Biochemist: The target is a fungal nuclear transport factor 2: MEQVAQQFTDYYYTTFDADRSQLAALYRPQSMLTFEGAQTQGAQAIVEKLASLPFQKVQHKVDTRDAQPTGDGQALVVLVTGMLLVDDGQNPLKFSQSFTLLPENGSFYVFNDIFRLNYG

The starting antibody Fv, numbered sequentially along each chain, is: VH: QVQLVQSGAEVKKPGASVKVSCKASGYNVETSSIHWVRQAPGQGLEWMGYIIFVGGYTNYHQNFKDRVTMTRDTSISTAYMELSRLRSDDTAVYYCARQRNVFEGRPGFDPWGQGTTVTVSS VL: DIVMSQSPSSLSASVGDRVTITCKSSQSLYFESAKKNILAWYQQKPGKSPKLLIYWADKLESGVPDRFSGSGSGTDFTLTISSLQPEDFATYYCQQLLNGFTFGQGTKLEIK

Predicted complex (target, then binder):
């Protein structure tokens, strides 16, 4: 469980920081992103939302990661807390992000994705 | 090296069951699924189903759904395929194969096990 | 099931020839999320396990000679061997990975 969550978050954030348009493969038409309260549904729409974020350069740093089984034990919930360094890192932003991963076609995909900046 | 090593050849009578093992090494099995594919003599490849190690989720091809059971034991990195109510036309080589997950960006089966010959005869 | 049809079922060729094998699916293999076609090609020699050659329809697997290439989209796909070598004598399979994991019937390549 924890190793799948680590592999997923390592892939997700490395890919996000390098080229977030490549994240589309992780989402499905039924997937939903809530980014700072704004909801977007569908793989293409989610990636367009992520691409539209006002980040020229971005780097995620994971501080904590938790994983739990959900559903009938065949799905995962992953909670991440960490820091986001935007445009050369002068003002790090704290964030929390929750993923629900569902099994499909021999692998997992992101069913739910909830992102929040933590202002204190 | 990533390897899949299967159990040895089996000879069975019609009506019996067979259970083939597939031991993985060289990677963390919790990050992958194991597929089972069979090949009758002189025939093509026939996909049977898969199991995801984490959570034990299975999906079987409709042709095998009522006769196949796929399981795994994560502690010994081993997947199993059991086929019941064997018939003579179940005579085949049975392969296990690792599916690389989609978020690694390279979908496909690699590696494959060496194959396990199952012969069903009276 | 997504049905995969290969042609030809067998073919003979000489060393140095350019060889093409086609694979047709009963529905599009375009994976919207990745904007790529999720199709693989395998080589199987007698008595051996299949070996992955091509993924994403046109991406060469590491360690596979560059005389192998894949092309196509939607429902129509092609495996090409640009200059046939003696070690390429084998059976070739396409596989869809969009929904289920069905294989084509295979194409047996024989050297004249």
């Amino acid at each position: 469980m924890e190793q799948v969550a680590q592999q997923f978050t390592d892939y997700y954030y490395t890919t996000f920081d390098a080229d977030r348009s490549q994240l589309a493969a992780l989402y499905r038409p039924q997937s939903m992103l809530t980014f700072e309260g704004a909801q977007t549904q569908g793989a293409q729409a989610i990636v367009e939302k992520l691409a539209s974020l006002p980040f020229q350069k971005v780097q995620h740093k994971v501080d904590t990661r938790d994983a739990q089984p959900t559903g009938d034990g065949q799905a995962l919930v992953v909670l991440v807390t960490g820091m986001l360094l935007v445009d050369d890192g002068q003002n790090p932003l704290k964030f929390s992000q929750s993923f629900t991963l569902l099994p499909e076609n021999g692998s997992f995909y992101v069913f739910n994705d909830i992102f929040r900046l933590n202002y204190g | 090296q990533v390897q899949l090593v299967q159990s040895g050849a089996e000879v069975k009578k019609p009506g019996a069951s067979v259970k083939v093992s597939c031991k993985a090494s060289g990677y963390n099995v919790e990050t992958s699924s194991i597929h089972w594919v069979r090949q009758a003599p002189g025939q093509g490849l026939e996909w049977m189903g898969y199991i995801i190690f984490v959570g034990g989720y299975t999906n079987y091809h409709q042709n095998f759904k009522d006769r196949v059971t796929m399981t795994r034991d994560t502690s010994i990195s081993t997947a199993y395929m059991e086929l019941s109510r064997l018939r003579s036309d179940d005579t085949a080589v049975y392969y296990c194969a690792r599916q690389r997950n989609v978020f690694e960006g390279r979908p496909g089966f690699d590696p494959w096990g060496q194959g396990t010959t199952v012969t069903v005869s009276s | 099931d997504i049905v995969m049809s290969q042609s030809p079922s067998s073919l003979s060729a000489s060393v140095g020839d350019r060889v093409t094998i086609t694979c047709k699916s009963s529905q599009s293999l375009y994976f919207e999320s990745a904007k790529k076609n999720i199709l693989a090609w395998y080589q199987q020699k007698p008595g051996k396990s299949p070996k992955l050659l091509i993924y994403w329809a046109d991406k060469l697997e590491s360690g596979v000679p560059d005389r192998f290439s894949g092309s196509g989209s939607g429902t129509d796909f092609t495996l090409t061997i640009s200059s046939l070598q003696p070690e390429d004598f084998a059976t070739y399979y396409c596989q869809q990975l969009l929904n289920g994991f069905t294989f084509g019937q295979g194409t047996k390549l024989e050297i004249k």

Structural biologist: All structures and binding effects here are computed, and would need experiments to confirm them.

Biochemist: What does heavy Gln99→Asp, in CDR-H3, do in the first round?

Structural biologist: Predicted affinity falls sharply. The glutamine hydrogen-bonds to the backbone of target Asn105 and rests against Gly106, whereas the aspartate variant cannot be placed reliably. Aspartate is shorter, charged and lacks the amide donor, which may explain the loss. The starting design remains the current lead.

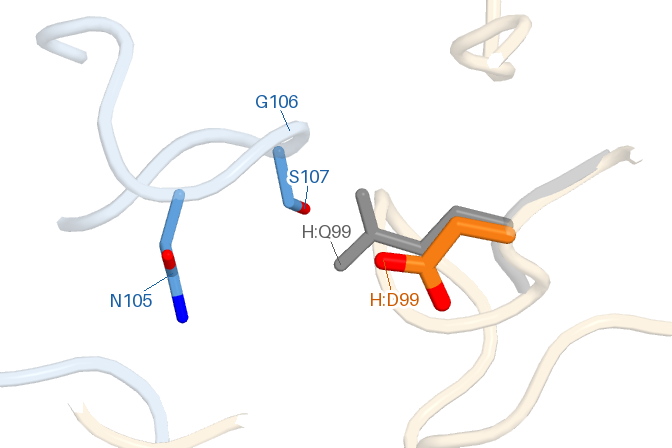
Heavy Gln99→Asp overlaid on the earlier pose, with the old side chain gray, the new one orange, and target Asn105, Gly106 and Ser107 blue. Dashes in these pictures mark polar contacts in a single prediction; the text goes by what most predictions agree on, which may be fewer bonds.

Biochemist: And light Phe101→Gln, in CDR-L3?

Structural biologist: Predicted affinity is essentially unchanged. The ring's contact with target Asn105 gives way to hydrogen bonds to that residue from the glutamine and the light Gly100 backbone. It looks like an even trade, and phenylalanine stays.

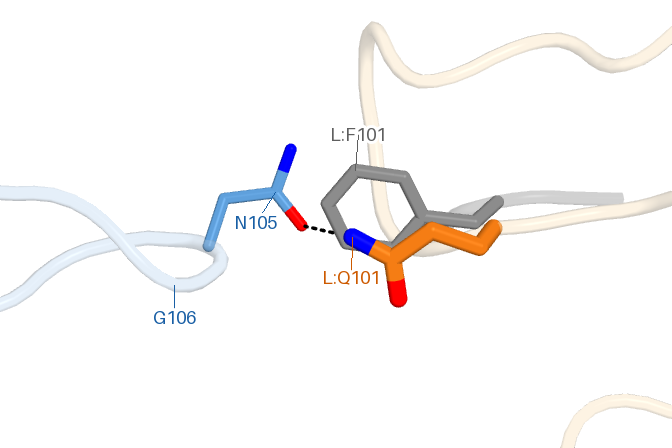
Light Phe101→Gln beside target Asn105 and Gly106.

Biochemist: What about light Leu98→Tyr, in the same loop?

Structural biologist: It is predicted to boost binding and becomes the current lead. The contacts don't clearly explain why. Leucine's backbone hydrogen-bonds to target Asn105, which tyrosine only grazes. Heavy Arg106 now lies against Asn105, but also nears the like-charged target Arg28. Hydrogen bonds from heavy Glu104 to target Gln7 and from light Ser33 to the target Tyr27 backbone disappear.

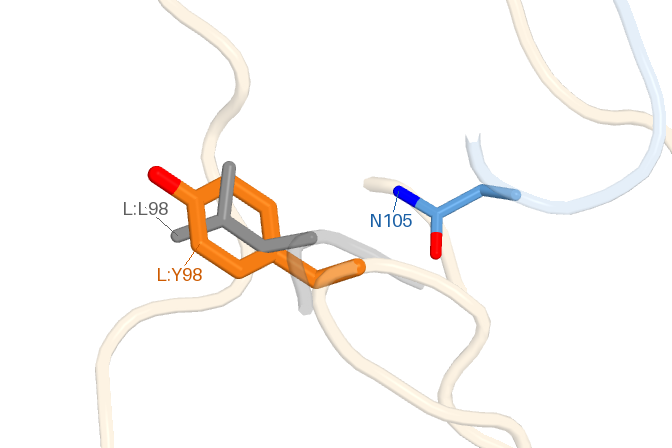
Light Leu98→Tyr beside target Asn105.

Biochemist: How does heavy Asn101→Ile, in CDR-H3, fare?

Structural biologist: Predicted affinity rises, and the substitution is carried forward. Asparagine's backbone hydrogen-bonds to target Gln7, while isoleucine settles against target Ser107 and Phe108. A nonpolar side chain beside that aromatic ring probably outweighs the losses, which include heavy Gln99's contact with target Gly106.

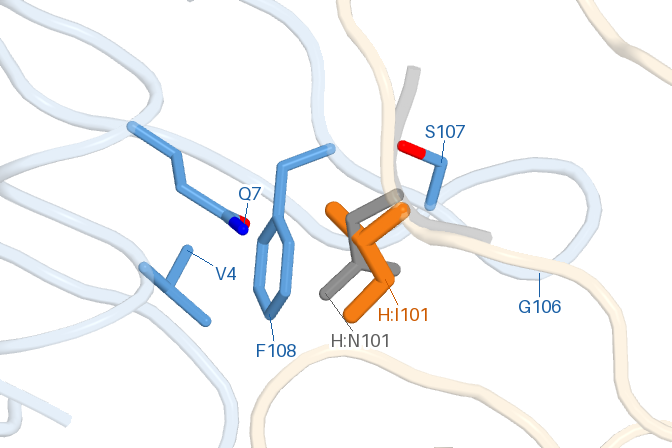
Heavy Asn101→Ile with target Gln7, Ser107 and Phe108.

Biochemist: And next door, heavy Val102→Phe?

Structural biologist: It ranks far worse, so valine stays. Valine only brushes target Ser107, whereas phenylalanine reaches target Val4, Phe8, Leu101 and Phe108. Among other shifts, heavy Ile52 loses target Ser107. The added contacts don't account for the result, though the bulky ring may strain the loop's fit.

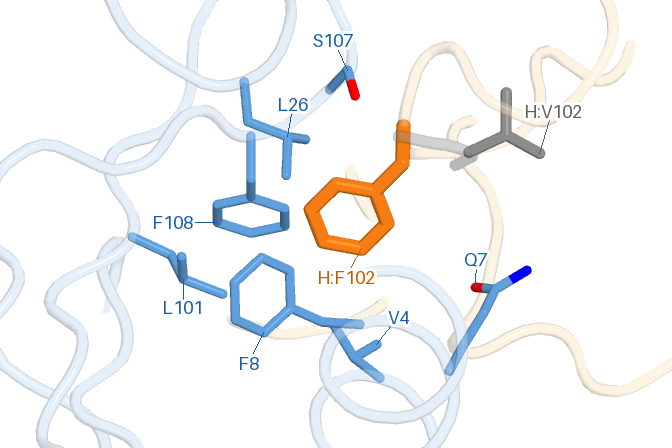
Heavy Val102→Phe among target Val4, Phe8, Leu101 and Phe108.

Biochemist: What happens with heavy Phe103→Ile?

Structural biologist: It is expected to reduce affinity greatly and is set aside. This CDR-H3 ring nestles among the target's helical residues Gln7, Phe8, Tyr11 and Leu26, plus strand residue Phe108. With isoleucine, no dependable binding arrangement emerges. A smaller, branched side chain probably cannot replace a flat ring in this aromatic patch.

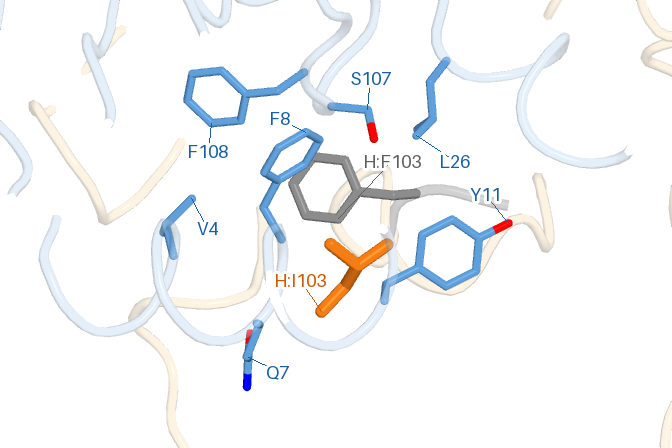
Heavy Phe103→Ile among target Gln7, Phe8, Tyr11, Leu26 and Phe108.

Biochemist: How about light Phe31→Tyr, in CDR-L1?

Structural biologist: It ranks about the same. Phenylalanine skims target Ala25 and Arg28; tyrosine sits more firmly on Ala25, and heavy Val54 picks up target Leu76. The hydroxyl seems to add little, and the current lead stands.

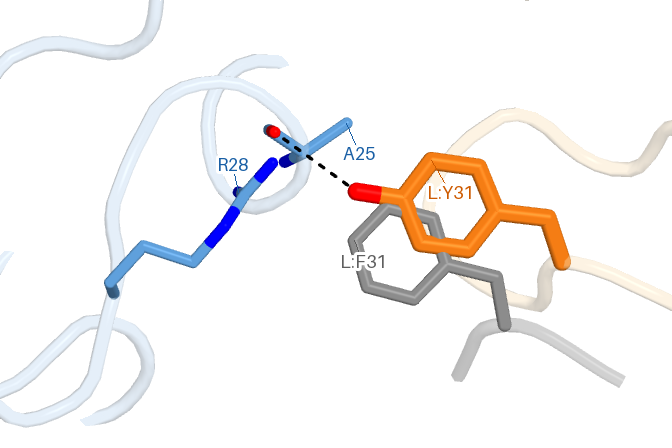
Light Phe31→Tyr near target Ala25 and Arg28.

Biochemist: What does the round with heavy Glu30→Phe, in CDR-H1, show?

Structural biologist: Predicted affinity decreases steeply, so glutamate is retained. It hydrogen-bonds to the backbone of target Met1, while the variant's position on the target is uncertain. A phenyl ring cannot make that bond, which may help secure the target's amino terminus.

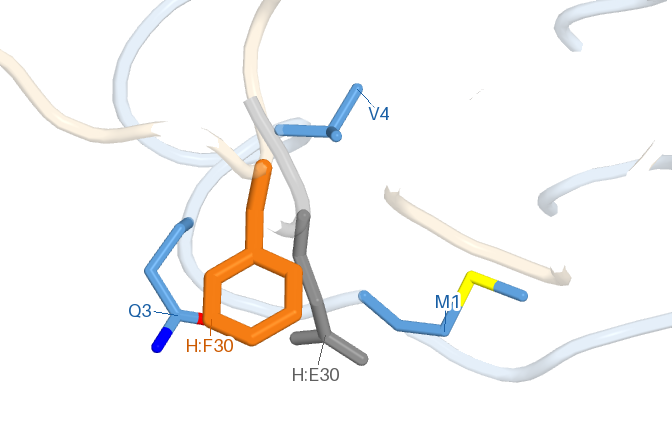
Heavy Glu30→Phe near target Met1, Gln3 and Val4.

Biochemist: And heavy Gly55→Lys, in CDR-H2?

Structural biologist: That is predicted to diminish binding severely. Glycine lies just within reach of target Gly73 and Gln74, and lysine yields no convincing complex. There may be too little room for a long side chain, or the turn may need glycine's flexibility. Glycine stays.

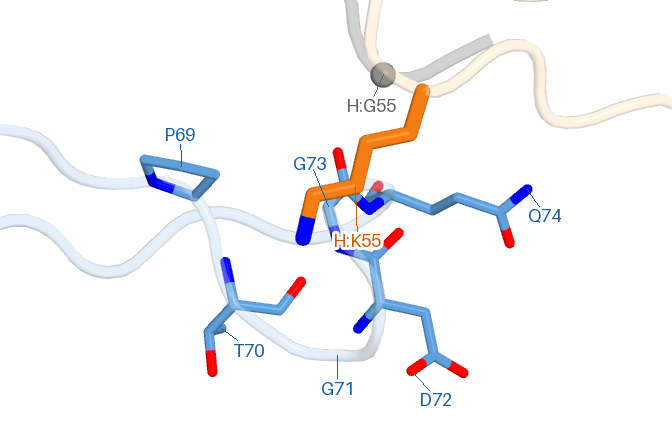
Heavy Gly55→Lys overlaid on the earlier pose, near target Asp72, Gly73 and Gln74.

Biochemist: Back in CDR-H3, what about heavy Glu104→Pro?

Structural biologist: It is expected to enhance affinity and joins the current lead. Both residues lean on target Tyr11. Heavy Gln99 regains target Gly106, and heavy Arg106 is no longer close to target Arg28, although heavy Thr31 loses target Gln7 and heavy Phe103 loses target Phe108. Proline restricts the backbone, so it may hold the loop in a favorable shape with less charge repulsion.

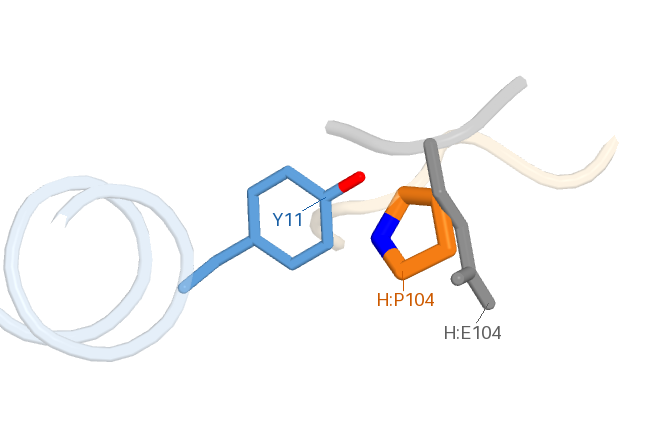
Heavy Glu104→Pro beside target Tyr11.

Biochemist: How does heavy Phe103→Pro compare?

Structural biologist: It ranks worse, and phenylalanine is kept. The aromatic ring now touches target Val4, Gln7, Phe8 and Tyr11, of which proline retains only Tyr11. Heavy Asn28, Thr31 and Val54 gain contacts with target Gln3, Gln7 and Val4, respectively, apparently without compensating. As with isoleucine, the missing aromatic surface is the likely cost.

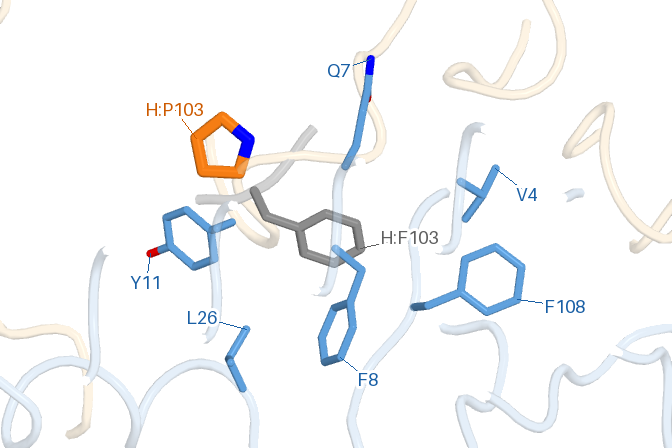
Heavy Phe103→Pro among target Val4, Gln7, Phe8 and Tyr11.

Biochemist: And heavy Tyr57→Met, in CDR-H2?

Structural biologist: Predicted affinity holds about level. Either side chain lies against target Gln74 and Pro103, and in the variant heavy Val54 and Phe103 also reach target Phe108. Flexible methionine seems able to cover the same surface, but tyrosine remains in the current lead.

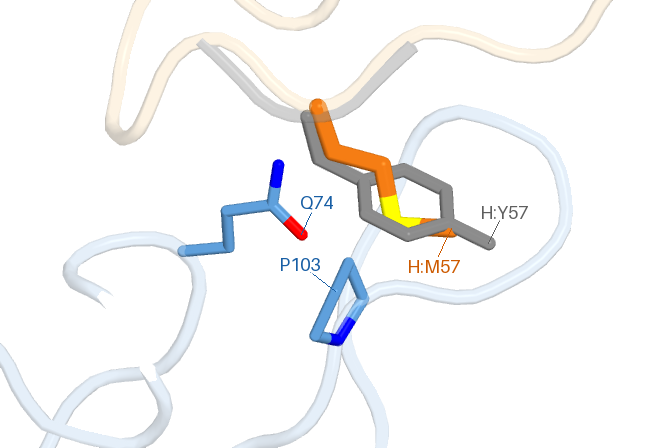
Heavy Tyr57→Met beside target Gln74 and Pro103.

Biochemist: What does heavy Ile52→Ala do in that loop?

Structural biologist: Predicted affinity falls a long way, so isoleucine stays. It covers target Pro103, Gly106 and Phe108, while alanine makes no consistent contact. Heavy Tyr50 also loses its hydrogen bond to the target Asn105 backbone, and heavy Ile101 loses target Ser107. This suggests that bulk here supports the neighboring contacts too.

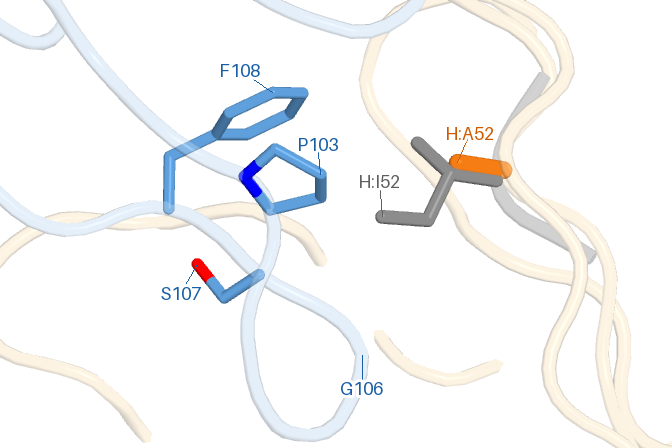
Heavy Ile52→Ala with target Pro103, Gly106, Ser107 and Phe108.

Biochemist: How about heavy Asn28→Ser, in CDR-H1?

Structural biologist: Predicted binding hardly changes. Asparagine makes only glancing contact with target Gln3, and serine hydrogen-bonds to it. That bond may merely replace one with water. The substitution is not carried forward.

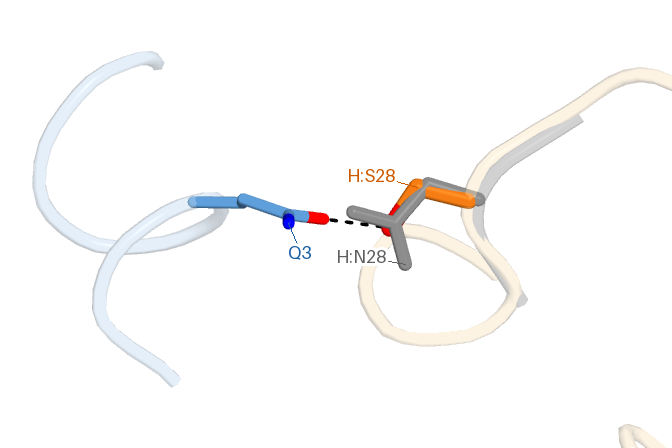
Heavy Asn28→Ser beside target Gln3.

Biochemist: And light Ser33→Arg, in CDR-L1?

Structural biologist: It ranks far worse, leaving the current lead in place. Serine fits against Ala24 in a target helix, and the arginine variant has no trustworthy placement. Crowding could be responsible, as could repulsion from nearby target Arg28.

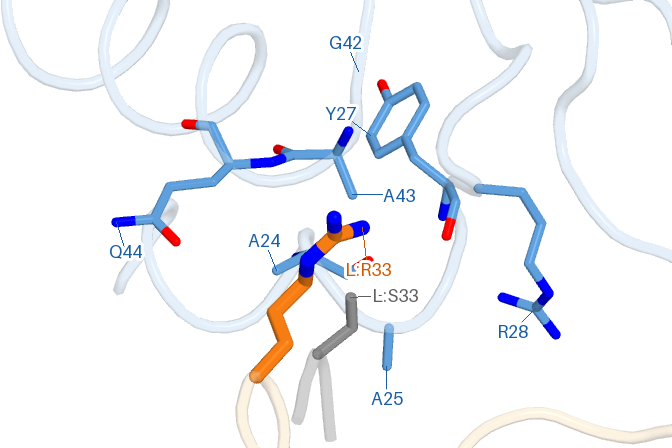
Light Ser33→Arg overlaid on the earlier pose, near target Ala24, Ala25, Tyr27 and Arg28.

Biochemist: Which design ranks highest overall?

Structural biologist: The one combining light Leu98→Tyr, heavy Asn101→Ile and heavy Glu104→Pro. It ranks far better than the start, and its interface is predicted with confidence. Its sequence is: VH: QVQLVQSGAEVKKPGASVKVSCKASGYNVETSSIHWVRQAPGQGLEWMGYIIFVGGYTNYHQNFKDRVTMTRDTSISTAYMELSRLRSDDTAVYYCARQRIVFPGRPGFDPWGQGTTVTVSS VL: DIVMSQSPSSLSASVGDRVTITCKSSQSLYFESAKKNILAWYQQKPGKSPKLLIYWADKLESGVPDRFSGSGSGTDFTLTISSLQPEDFATYYCQQLYNGFTFGQGTKLEIK

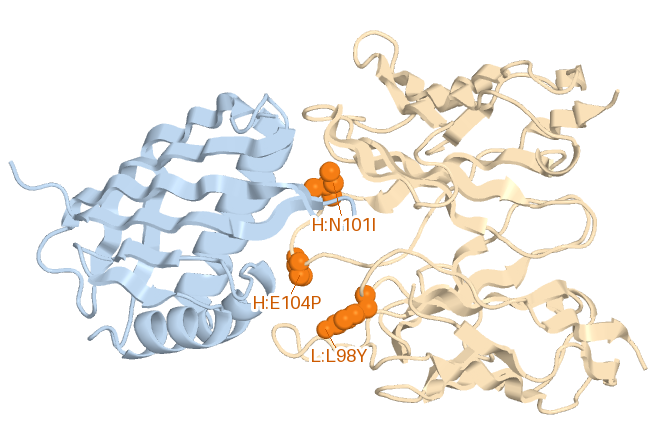
The whole final complex, with the target pale blue, the binder pale orange and side chains that differ from the start as orange spheres.

Biochemist: So what does this target want from a binder?

Structural biologist: The predictions favor nonpolar packing beside a hydrogen-bonded grip on the target's Asn105–Gly106 loop. For packing, they prefer aromatic heavy Phe103 against target Val4, Gln7, Phe8 and Tyr11, rigid heavy Pro104 next to it, and branched heavy Ile52 and Ile101 against target Phe108. Polar heavy Ser33, Tyr50 and Gln99 bond to the loop's backbone, while the backbone of light Tyr98 bonds to target Asn105 in the final model. Heavy Glu30 supplies an acceptor for the backbone of target Met1.

Heavy positions 28 and 57 and light positions 31 and 101 tolerate the alternatives tried. The predictions disfavor smaller side chains at heavy 52 and 103, aspartate at heavy 99, phenylalanine at heavy 30 or 102, and long, positive side chains in place of heavy Gly55 or light Ser33.